Minibinder design against a DUF4406 domain-containing protein

The starting design was a 91-residue minibinder that lay against its target, a DUF4406 domain-containing protein, mainly through its second and third helices and the loop between them. All structures and binding effects here were predicted by computation, and none was measured.

Target sequence: MRLFVIGPVTGIEDNNRPAFEAAARELHEALGCAVEIPHDTVPPDATWDAAMRLSIRAMMACDAVAMLDGWQGSRGASLEYNLAWDVGLGAKPVGWWLMQPRQVTPPPPCT

Starting binder sequence: MVTKKELLKEFEDFLKKVKKTKLKPSDEDKYDDLLSEQNKLFDKFLMLDDPSREMDDAMFKAGYYARKGRSEKPFKKPAIKFAKLAIKELK

Backbone model:
Amino acid sequence: MRLFVIGPVTGIEDNNRPAFEAAARELHEALGCAVEIPHDTVPPDATWDAAMRLSIRAMMACDAVAMLDGWQGSRGASLEYNLAWDVGLGAKPVGWWLMQPRQVTPPPPCT
Amino acid sequence: MVTKKELLKEFEDFLKKVKKTKLKPSDEDKYDDLLSEQNKLFDKFLMLDDPSREMDDAMFKAGYYARKGRSEKPFKKPAIKFAKLAIKELK
């Protein structure tokens, strides 16, 4: 299983990379799965449009989505959440994933 | 972790608050407080259940009108719909 982390990036110091990396490490330790963050694919100097396209492409290569706190206040994260919902990727808060047993099956798509 | 019964009460209280609160475009703090409360409730809901498309759409529409184009009716309509749908799901 491969998780993609979404959350606020724009306007935060270092593009919020420390928060994404901490969540990814915590998720990997808890679940034993691969965890992807947009910062490994998206250049730090990318325009918003280019960043969104690259981030969405990376998300589509994953099996499910984990949301950082504050994601609803991020235009980019909200767009990614809604897209994940519409294409059947399981999308849940990081805290929900951390309570799951190892080798978790992705949650079913929302109806 | 909140139980469904506890969250149901929180949504009921939120619904009453949205209905009673008078909002003018200049009431930035009131919009911000209501939006913050709505976002916290949605995170709690996601821990327990999956939202319907209608509930999800209402939540984000209310968020838009709390931040942009602040106007009482365009905000309250989706915020009330969101709360009512959540209450229905949690029962």

Binder helix 2 ran from the target's Trp71 and Gln72 past the strand residues Lys92 and Pro93 to Trp96 and Met99. The following loop met target Lys92, and helix 3 faced target Ser78, Tyr81, Trp85 and Asp86. Each candidate carried mutations in the binder and was compared with the reference, the best design up to that point.

1. p.Asp43Phe replaced a helix 2 aspartate that hydrogen-bonded to target Trp71 and Gln72, close to the like-charged Asp69. The candidate was predicted to bind far less strongly than the reference. It could not be placed reliably on the target. Losing the hydrogen bonds probably outweighed any relief from charge repulsion.

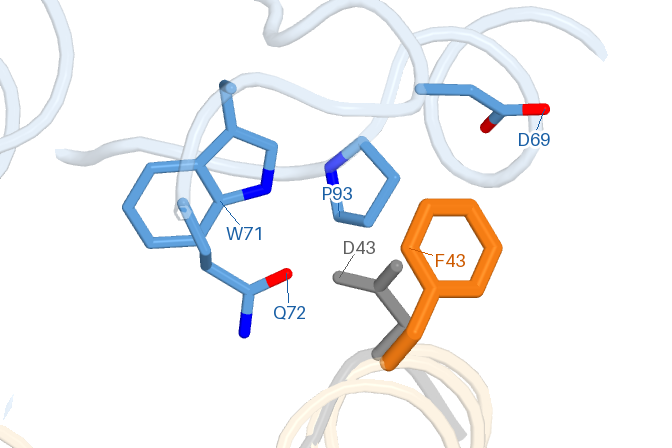
The p.Asp43Phe site near target Asp69, Trp71 and Gln72, with the old side chain gray, the new one orange and target residues blue. The close-ups each come from a single predicted structure, whose polar contacts are dashed; only those that persist from model to model count as bonds in the text.

2. p.Met47Asp changed a helix 2 residue resting on target Pro93, Gly95, Trp96 and Met99. The prediction flagged it as probably much looser than the reference. No dependable binding mode emerged, plausibly because a short, charged side chain suited this nonpolar patch poorly.

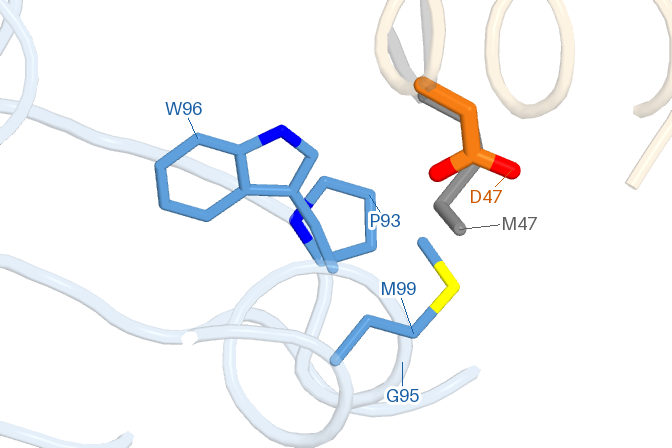
The p.Met47Asp variant overlaid on the earlier design's pose, beside target Pro93, Gly95, Trp96 and Met99.

3. p.Asp43Ile and p.Asp50Gln altered the binder's hydrogen-bonding partner for target Trp71 and Gln72, and a loop aspartate that formed a salt bridge with target Lys92 and touched Cys110. The candidate was predicted to associate far less readily. Its placement was uncertain. Isoleucine cannot make the side-chain hydrogen bonds, although the two mutations were not tested separately.

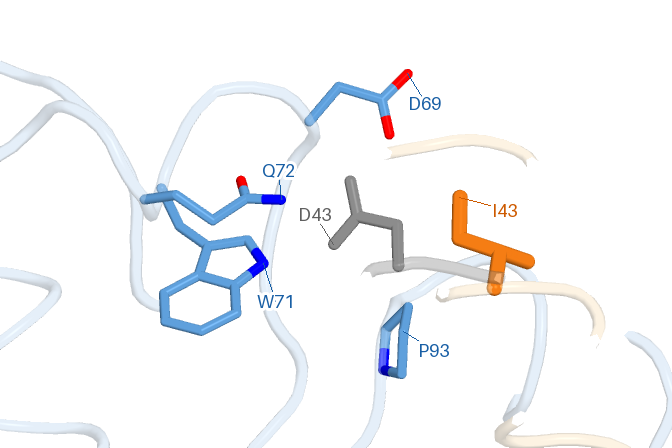
The p.Asp43Ile site with target Asp69, Trp71, Gln72 and Pro93.

4. p.Leu46Phe enlarged a helix 2 residue that lay against target Pro93 and hydrogen-bonded through the backbone to Lys92. With this change, the binder was expected to grip much more loosely. The modelled arrangement was unreliable, and the rigid ring may have been too bulky for the space.

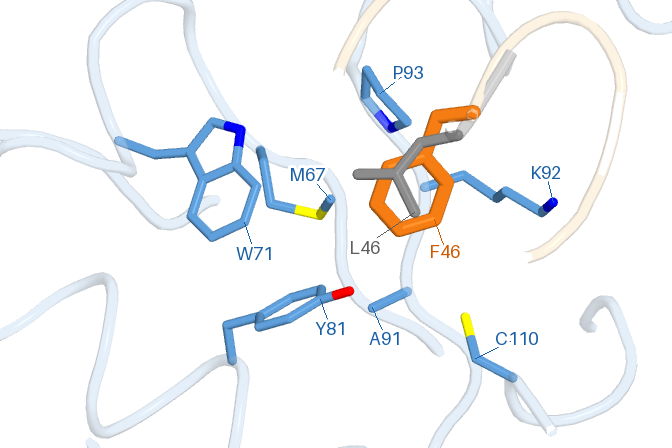
The p.Leu46Phe site among target Met67, Trp71, Tyr81, Lys92 and Pro93.

5. p.Leu46Met changed the same leucine beside target Lys92 and Pro93. According to the model, it likely enhanced binding greatly, and the candidate became the reference. Met46 kept both contacts and also reached target Met67 and Tyr81, suggesting that a flexible, unbranched chain filled the space better. Elsewhere, binder Arg53 gained a hydrogen bond to target Asn82 and binder Met59 met target Gln72, while binder Met47 lost touch with target Pro93.

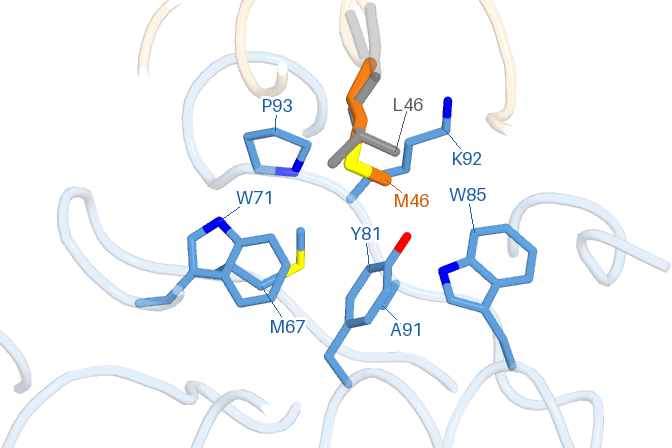
The p.Leu46Met site among target Met67, Tyr81, Lys92 and Pro93.

6. p.Pro51Ala and p.Met59Asn replaced a loop proline that grazed target Tyr81 and Cys110, and the helix 3 methionine against target Gln72. Predicted binding was far weaker than for the reference. No trustworthy complex was obtained. A floppier loop, lost methionine packing or both could have been responsible.

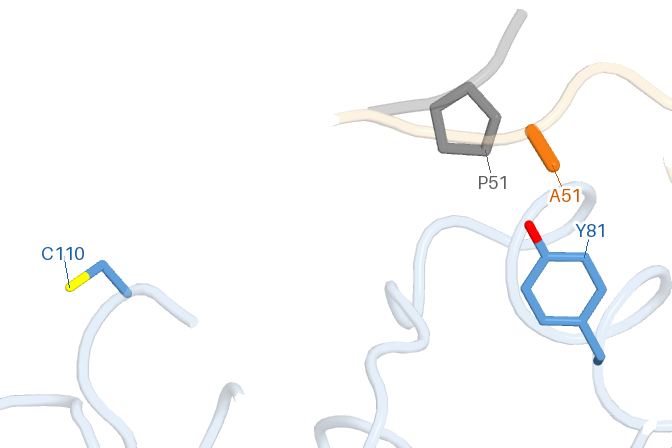
The p.Pro51Ala site near target Tyr81 and Cys110.

7. p.Met46Ile and p.Pro51Val changed the methionine lodged among target Met67, Tyr81, Lys92 and Pro93, along with that lightly contacting proline. The pair was flagged as probably much looser in the prediction. The binder's position was unresolved. Branched isoleucine may have lacked methionine's reach, but the proline's removal could also have mattered.

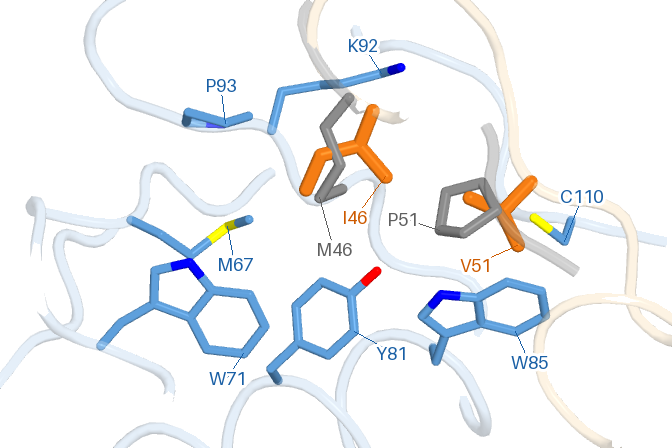
The p.Met46Ile and p.Pro51Val sites with target Met67, Tyr81, Lys92, Pro93 and Cys110.

8. p.Arg53Ser and p.Asp56Met both lay in helix 3. The arginine hydrogen-bonded to target Asn82 and paired with Asp86, while the aspartate touched and hydrogen-bonded to target Tyr81. The candidate was predicted to associate about as readily as the reference, which was retained. Ser53 touched target Trp85, and Met56 covered Tyr81 and Trp85. New nonpolar packing may have offset the lost polar bonds.

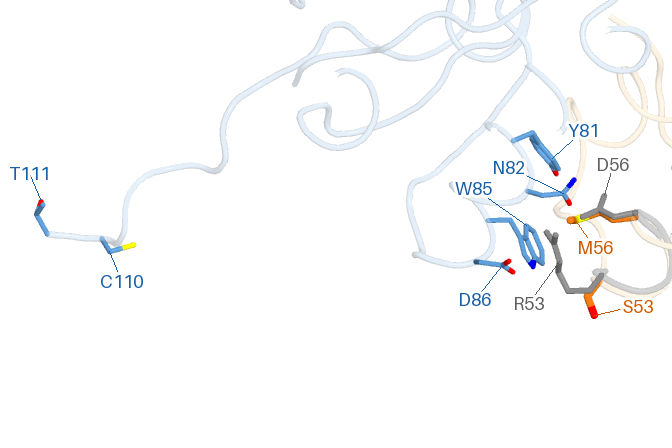
The p.Arg53Ser and p.Asp56Met sites facing target Tyr81, Asn82, Trp85 and Asp86.

9. p.Phe60Gln replaced a helix 3 ring nestled against target Trp71, Ser78 and Tyr81. The resulting binder was expected to hold the target much more loosely. Gln60 hydrogen-bonded to target Asn82, and binder Arg53 lost its own bond to that residue. The polar contact was apparently a poor substitute for aromatic packing.

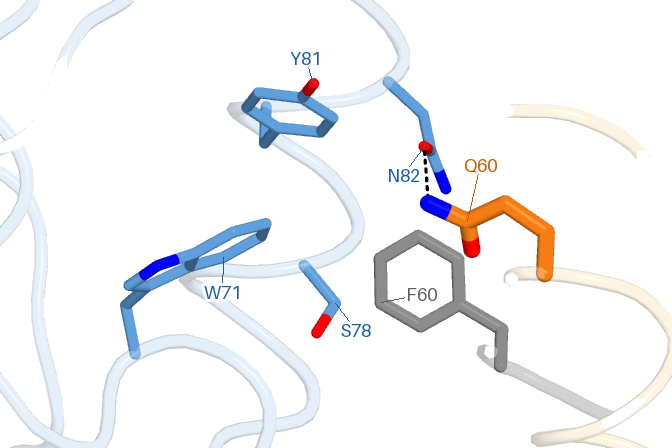
The p.Phe60Gln site with target Trp71, Ser78, Tyr81 and Asn82.

10. p.Met47Gln altered the methionine on target Gly95, Trp96 and Met99. The model indicated that it likely diminished binding greatly. No reliable pose was found. Glutamine is neutral and close to methionine in length, so this result and the earlier aspartate together suggested a need for nonpolar character.

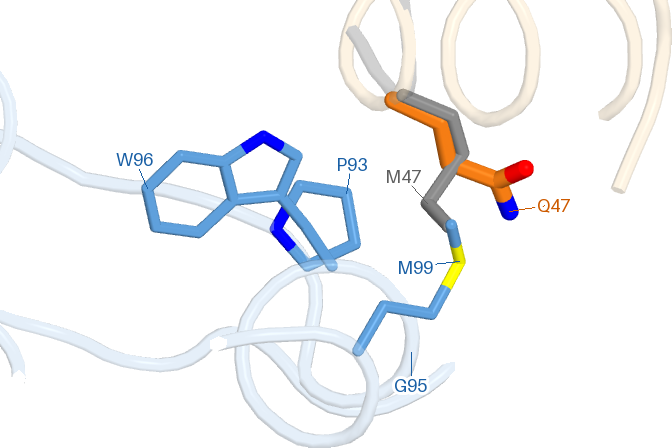
The p.Met47Gln variant superimposed on the earlier design's pose, near target Gly95, Trp96 and Met99.

11. p.Met59Leu changed the helix 3 residue leaning on target Gln72. The candidate was computed to bind far less strongly. Leu59 only brushed Gln72, and three other binder contacts disappeared: Met46 with target Met67, Arg53 with target Asn82, and Phe60 with target Trp71. The shorter, branched chain may have shifted how the whole binder sat.

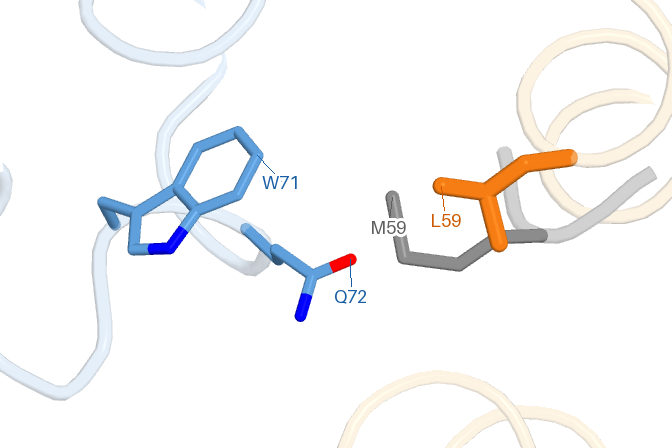
The p.Met59Leu site beside target Trp71 and Gln72.

12. p.Asp32Glu and p.Asp56Ile changed a helix 2 residue with no persistent target contact and the aspartate hydrogen-bonded to target Tyr81. The prediction marked the pair as probably much tighter, and both were carried into the new reference. Glu32 also made no lasting contact, whereas Ile56 lay across target Tyr81 and Trp85. A nonpolar group on these rings was the likelier explanation, though neither mutation was tested alone.

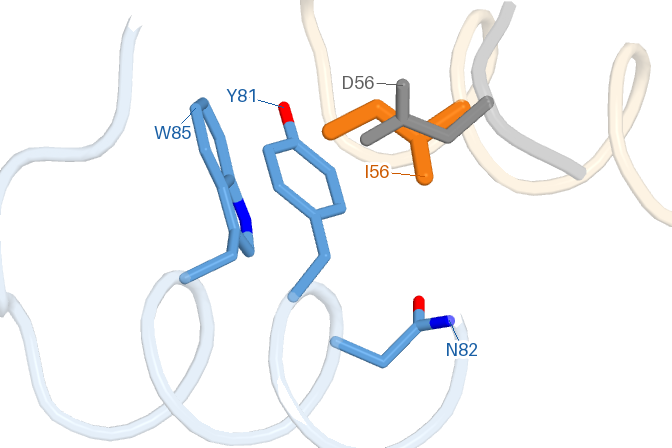
The p.Asp56Ile site with target Tyr81, Asn82 and Trp85.

13. p.Asp43Ser shortened the residue hydrogen-bonded to target Trp71 and Gln72. The candidate was predicted to associate less readily than the reference. Ser43 made only glancing contact with target Gln72 and Pro93. Although polar, serine seemed too short to maintain the bonds.

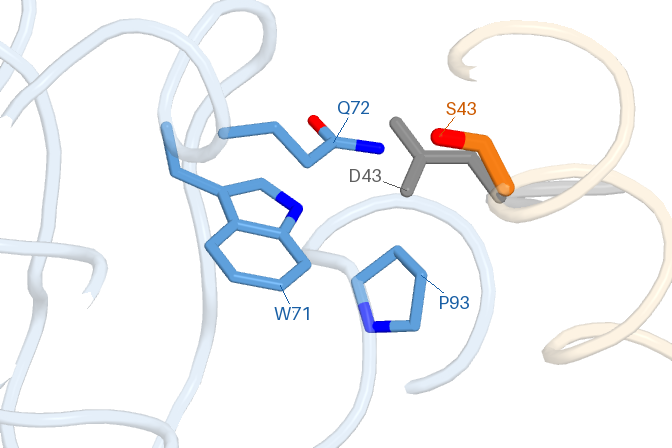
The p.Asp43Ser site near target Trp71, Gln72 and Pro93.

14. p.Phe60Met and p.Arg67Leu replaced the ring now contacting target Trp71, Gln72, Ser78 and Asn82, and a helix 3 arginine that skimmed target Gln72. The expected grip was looser. Met60 retained only Trp71 and Ser78, and Leu67 had no stable contact. Reduced coverage at position 60 was a plausible cause, though it was not isolated.

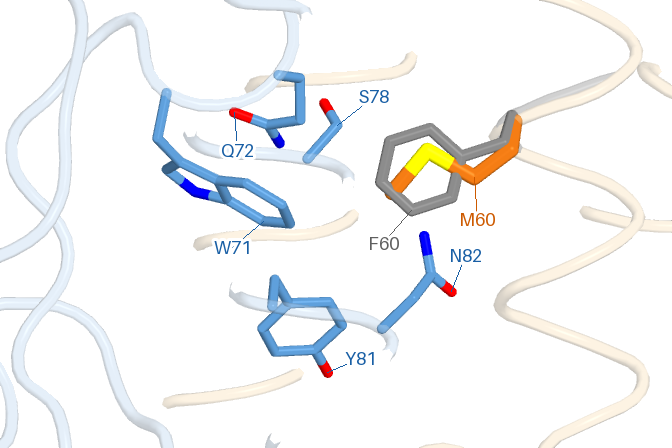
The p.Phe60Met site with target Trp71, Gln72, Ser78 and Asn82.

15. p.Ile56Met and p.Phe60Trp changed the isoleucine on target Tyr81 and Trp85, and the phenylalanine among target Trp71, Gln72, Ser78 and Asn82. By the model's account, they likely diminished binding. Both positions kept their partners, and Trp60 added a hydrogen bond to target Asn82 as binder Arg53 lost its own. Binder Met47 gained contact with target Met99. These contacts did not clearly explain the decline.

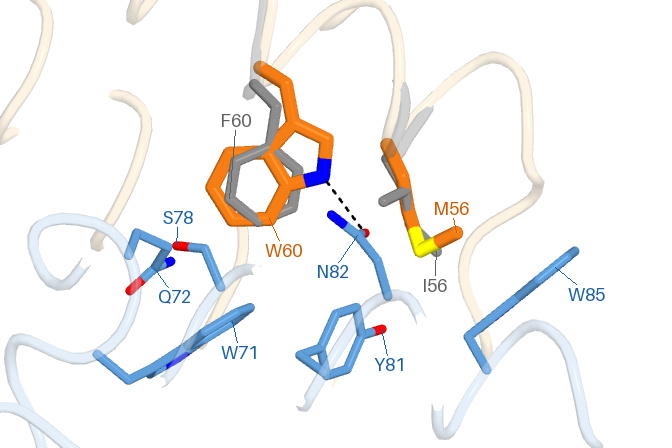
The p.Ile56Met and p.Phe60Trp sites with target Trp71, Tyr81, Asn82 and Trp85.

16. p.Asp43Gly and p.Phe60Tyr removed the side chain bonded to target Trp71 and Gln72, and added a hydroxyl to the ring that also touched them. Binding was predicted to be far weaker. The complex could not be modelled with confidence. Glycine forfeited the hydrogen bonds and may have destabilized helix 2, so tyrosine's own effect remained unknown.

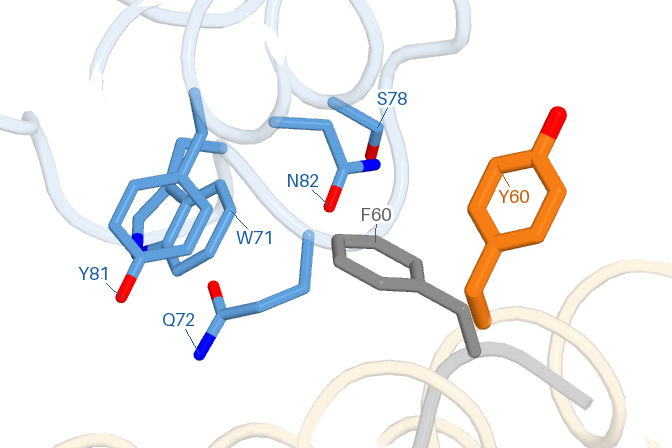
The p.Phe60Tyr site with target Trp71, Gln72, Ser78 and Asn82.

17. p.Met1Lys and p.Phe42Tyr changed the N-terminal residue on target Met99 and a helix 2 ring on target Trp71. The prediction flagged this candidate as probably much looser. Lys1 scarcely reached Met99, while Tyr42 kept Trp71 and added packing and a hydrogen bond with target Tyr81. Lost packing at the terminus or the cost of burying a hydroxyl may have outweighed that addition.

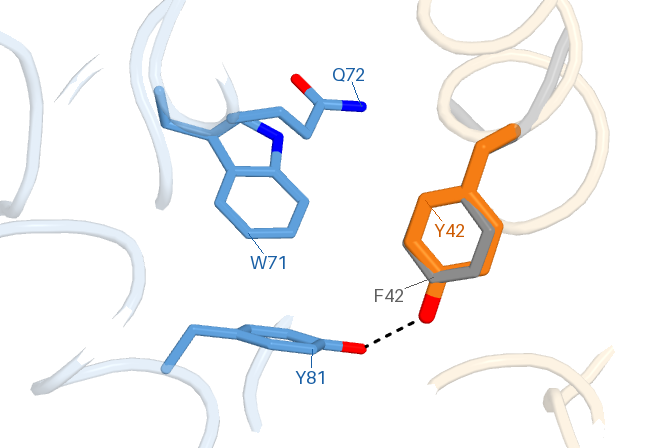
The p.Phe42Tyr site with target Trp71, Gln72 and Tyr81.

18. p.Asp50Ser replaced the loop aspartate salt-bridged to target Lys92. The candidate was predicted to associate about as readily as the reference, which stayed unchanged. Ser50 made only slight contact with Lys92, suggesting that the salt bridge contributed little.

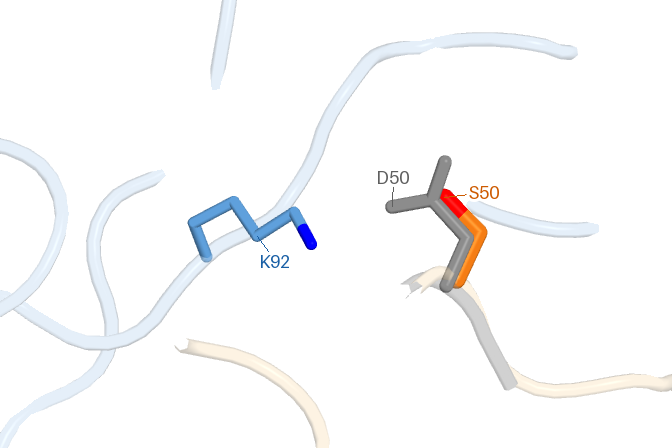
The p.Asp50Ser site beside target Lys92.

The best design overall was candidate 12, carrying p.Asp32Glu, p.Leu46Met and p.Asp56Ile. It had a confidently modelled interface and was predicted to bind far more strongly than the start.

Final binder sequence: MVTKKELLKEFEDFLKKVKKTKLKPSDEDKYEDLLSEQNKLFDKFMMLDDPSREMIDAMFKAGYYARKGRSEKPFKKPAIKFAKLAIKELK

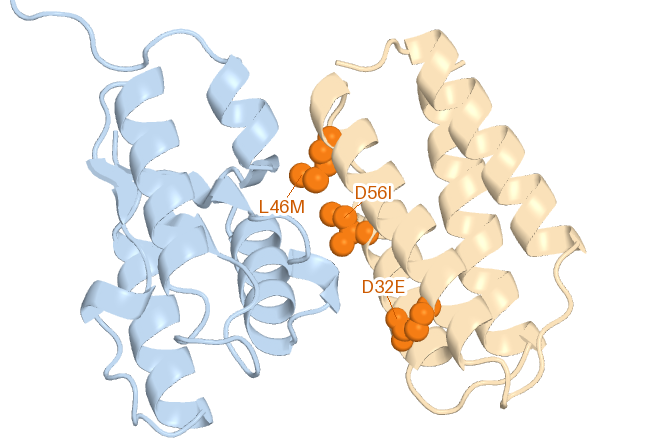
The whole final complex, with the target pale blue, the binder pale orange and side chains differing from the start as orange spheres.

The predictions favored nonpolar side chains of particular shapes on this target. These were flexible methionine at binder position 46, reaching target Met67 and Tyr81; methionine at 47 on target Gly95 and Trp96; methionine at 59 against target Gln72; and phenylalanine at 60 by target Trp71 and Ser78. Isoleucine at 56 on target Tyr81 and Trp85 was also favored, though that evidence came from paired mutations.

Among polar contacts, the predictions favored keeping binder Asp43 bonded to target Trp71 and Gln72 despite the nearby negative charge, while the salt bridge from binder Asp50 appeared dispensable. They argued against polar residues at 47, phenylalanine at 46, leucine at 59 and trading the ring at 60 for a hydrogen bond. Binder Met1, Phe42 and Pro51 were changed only in pairs, but each such candidate was predicted to be much weaker, which favored leaving them in place.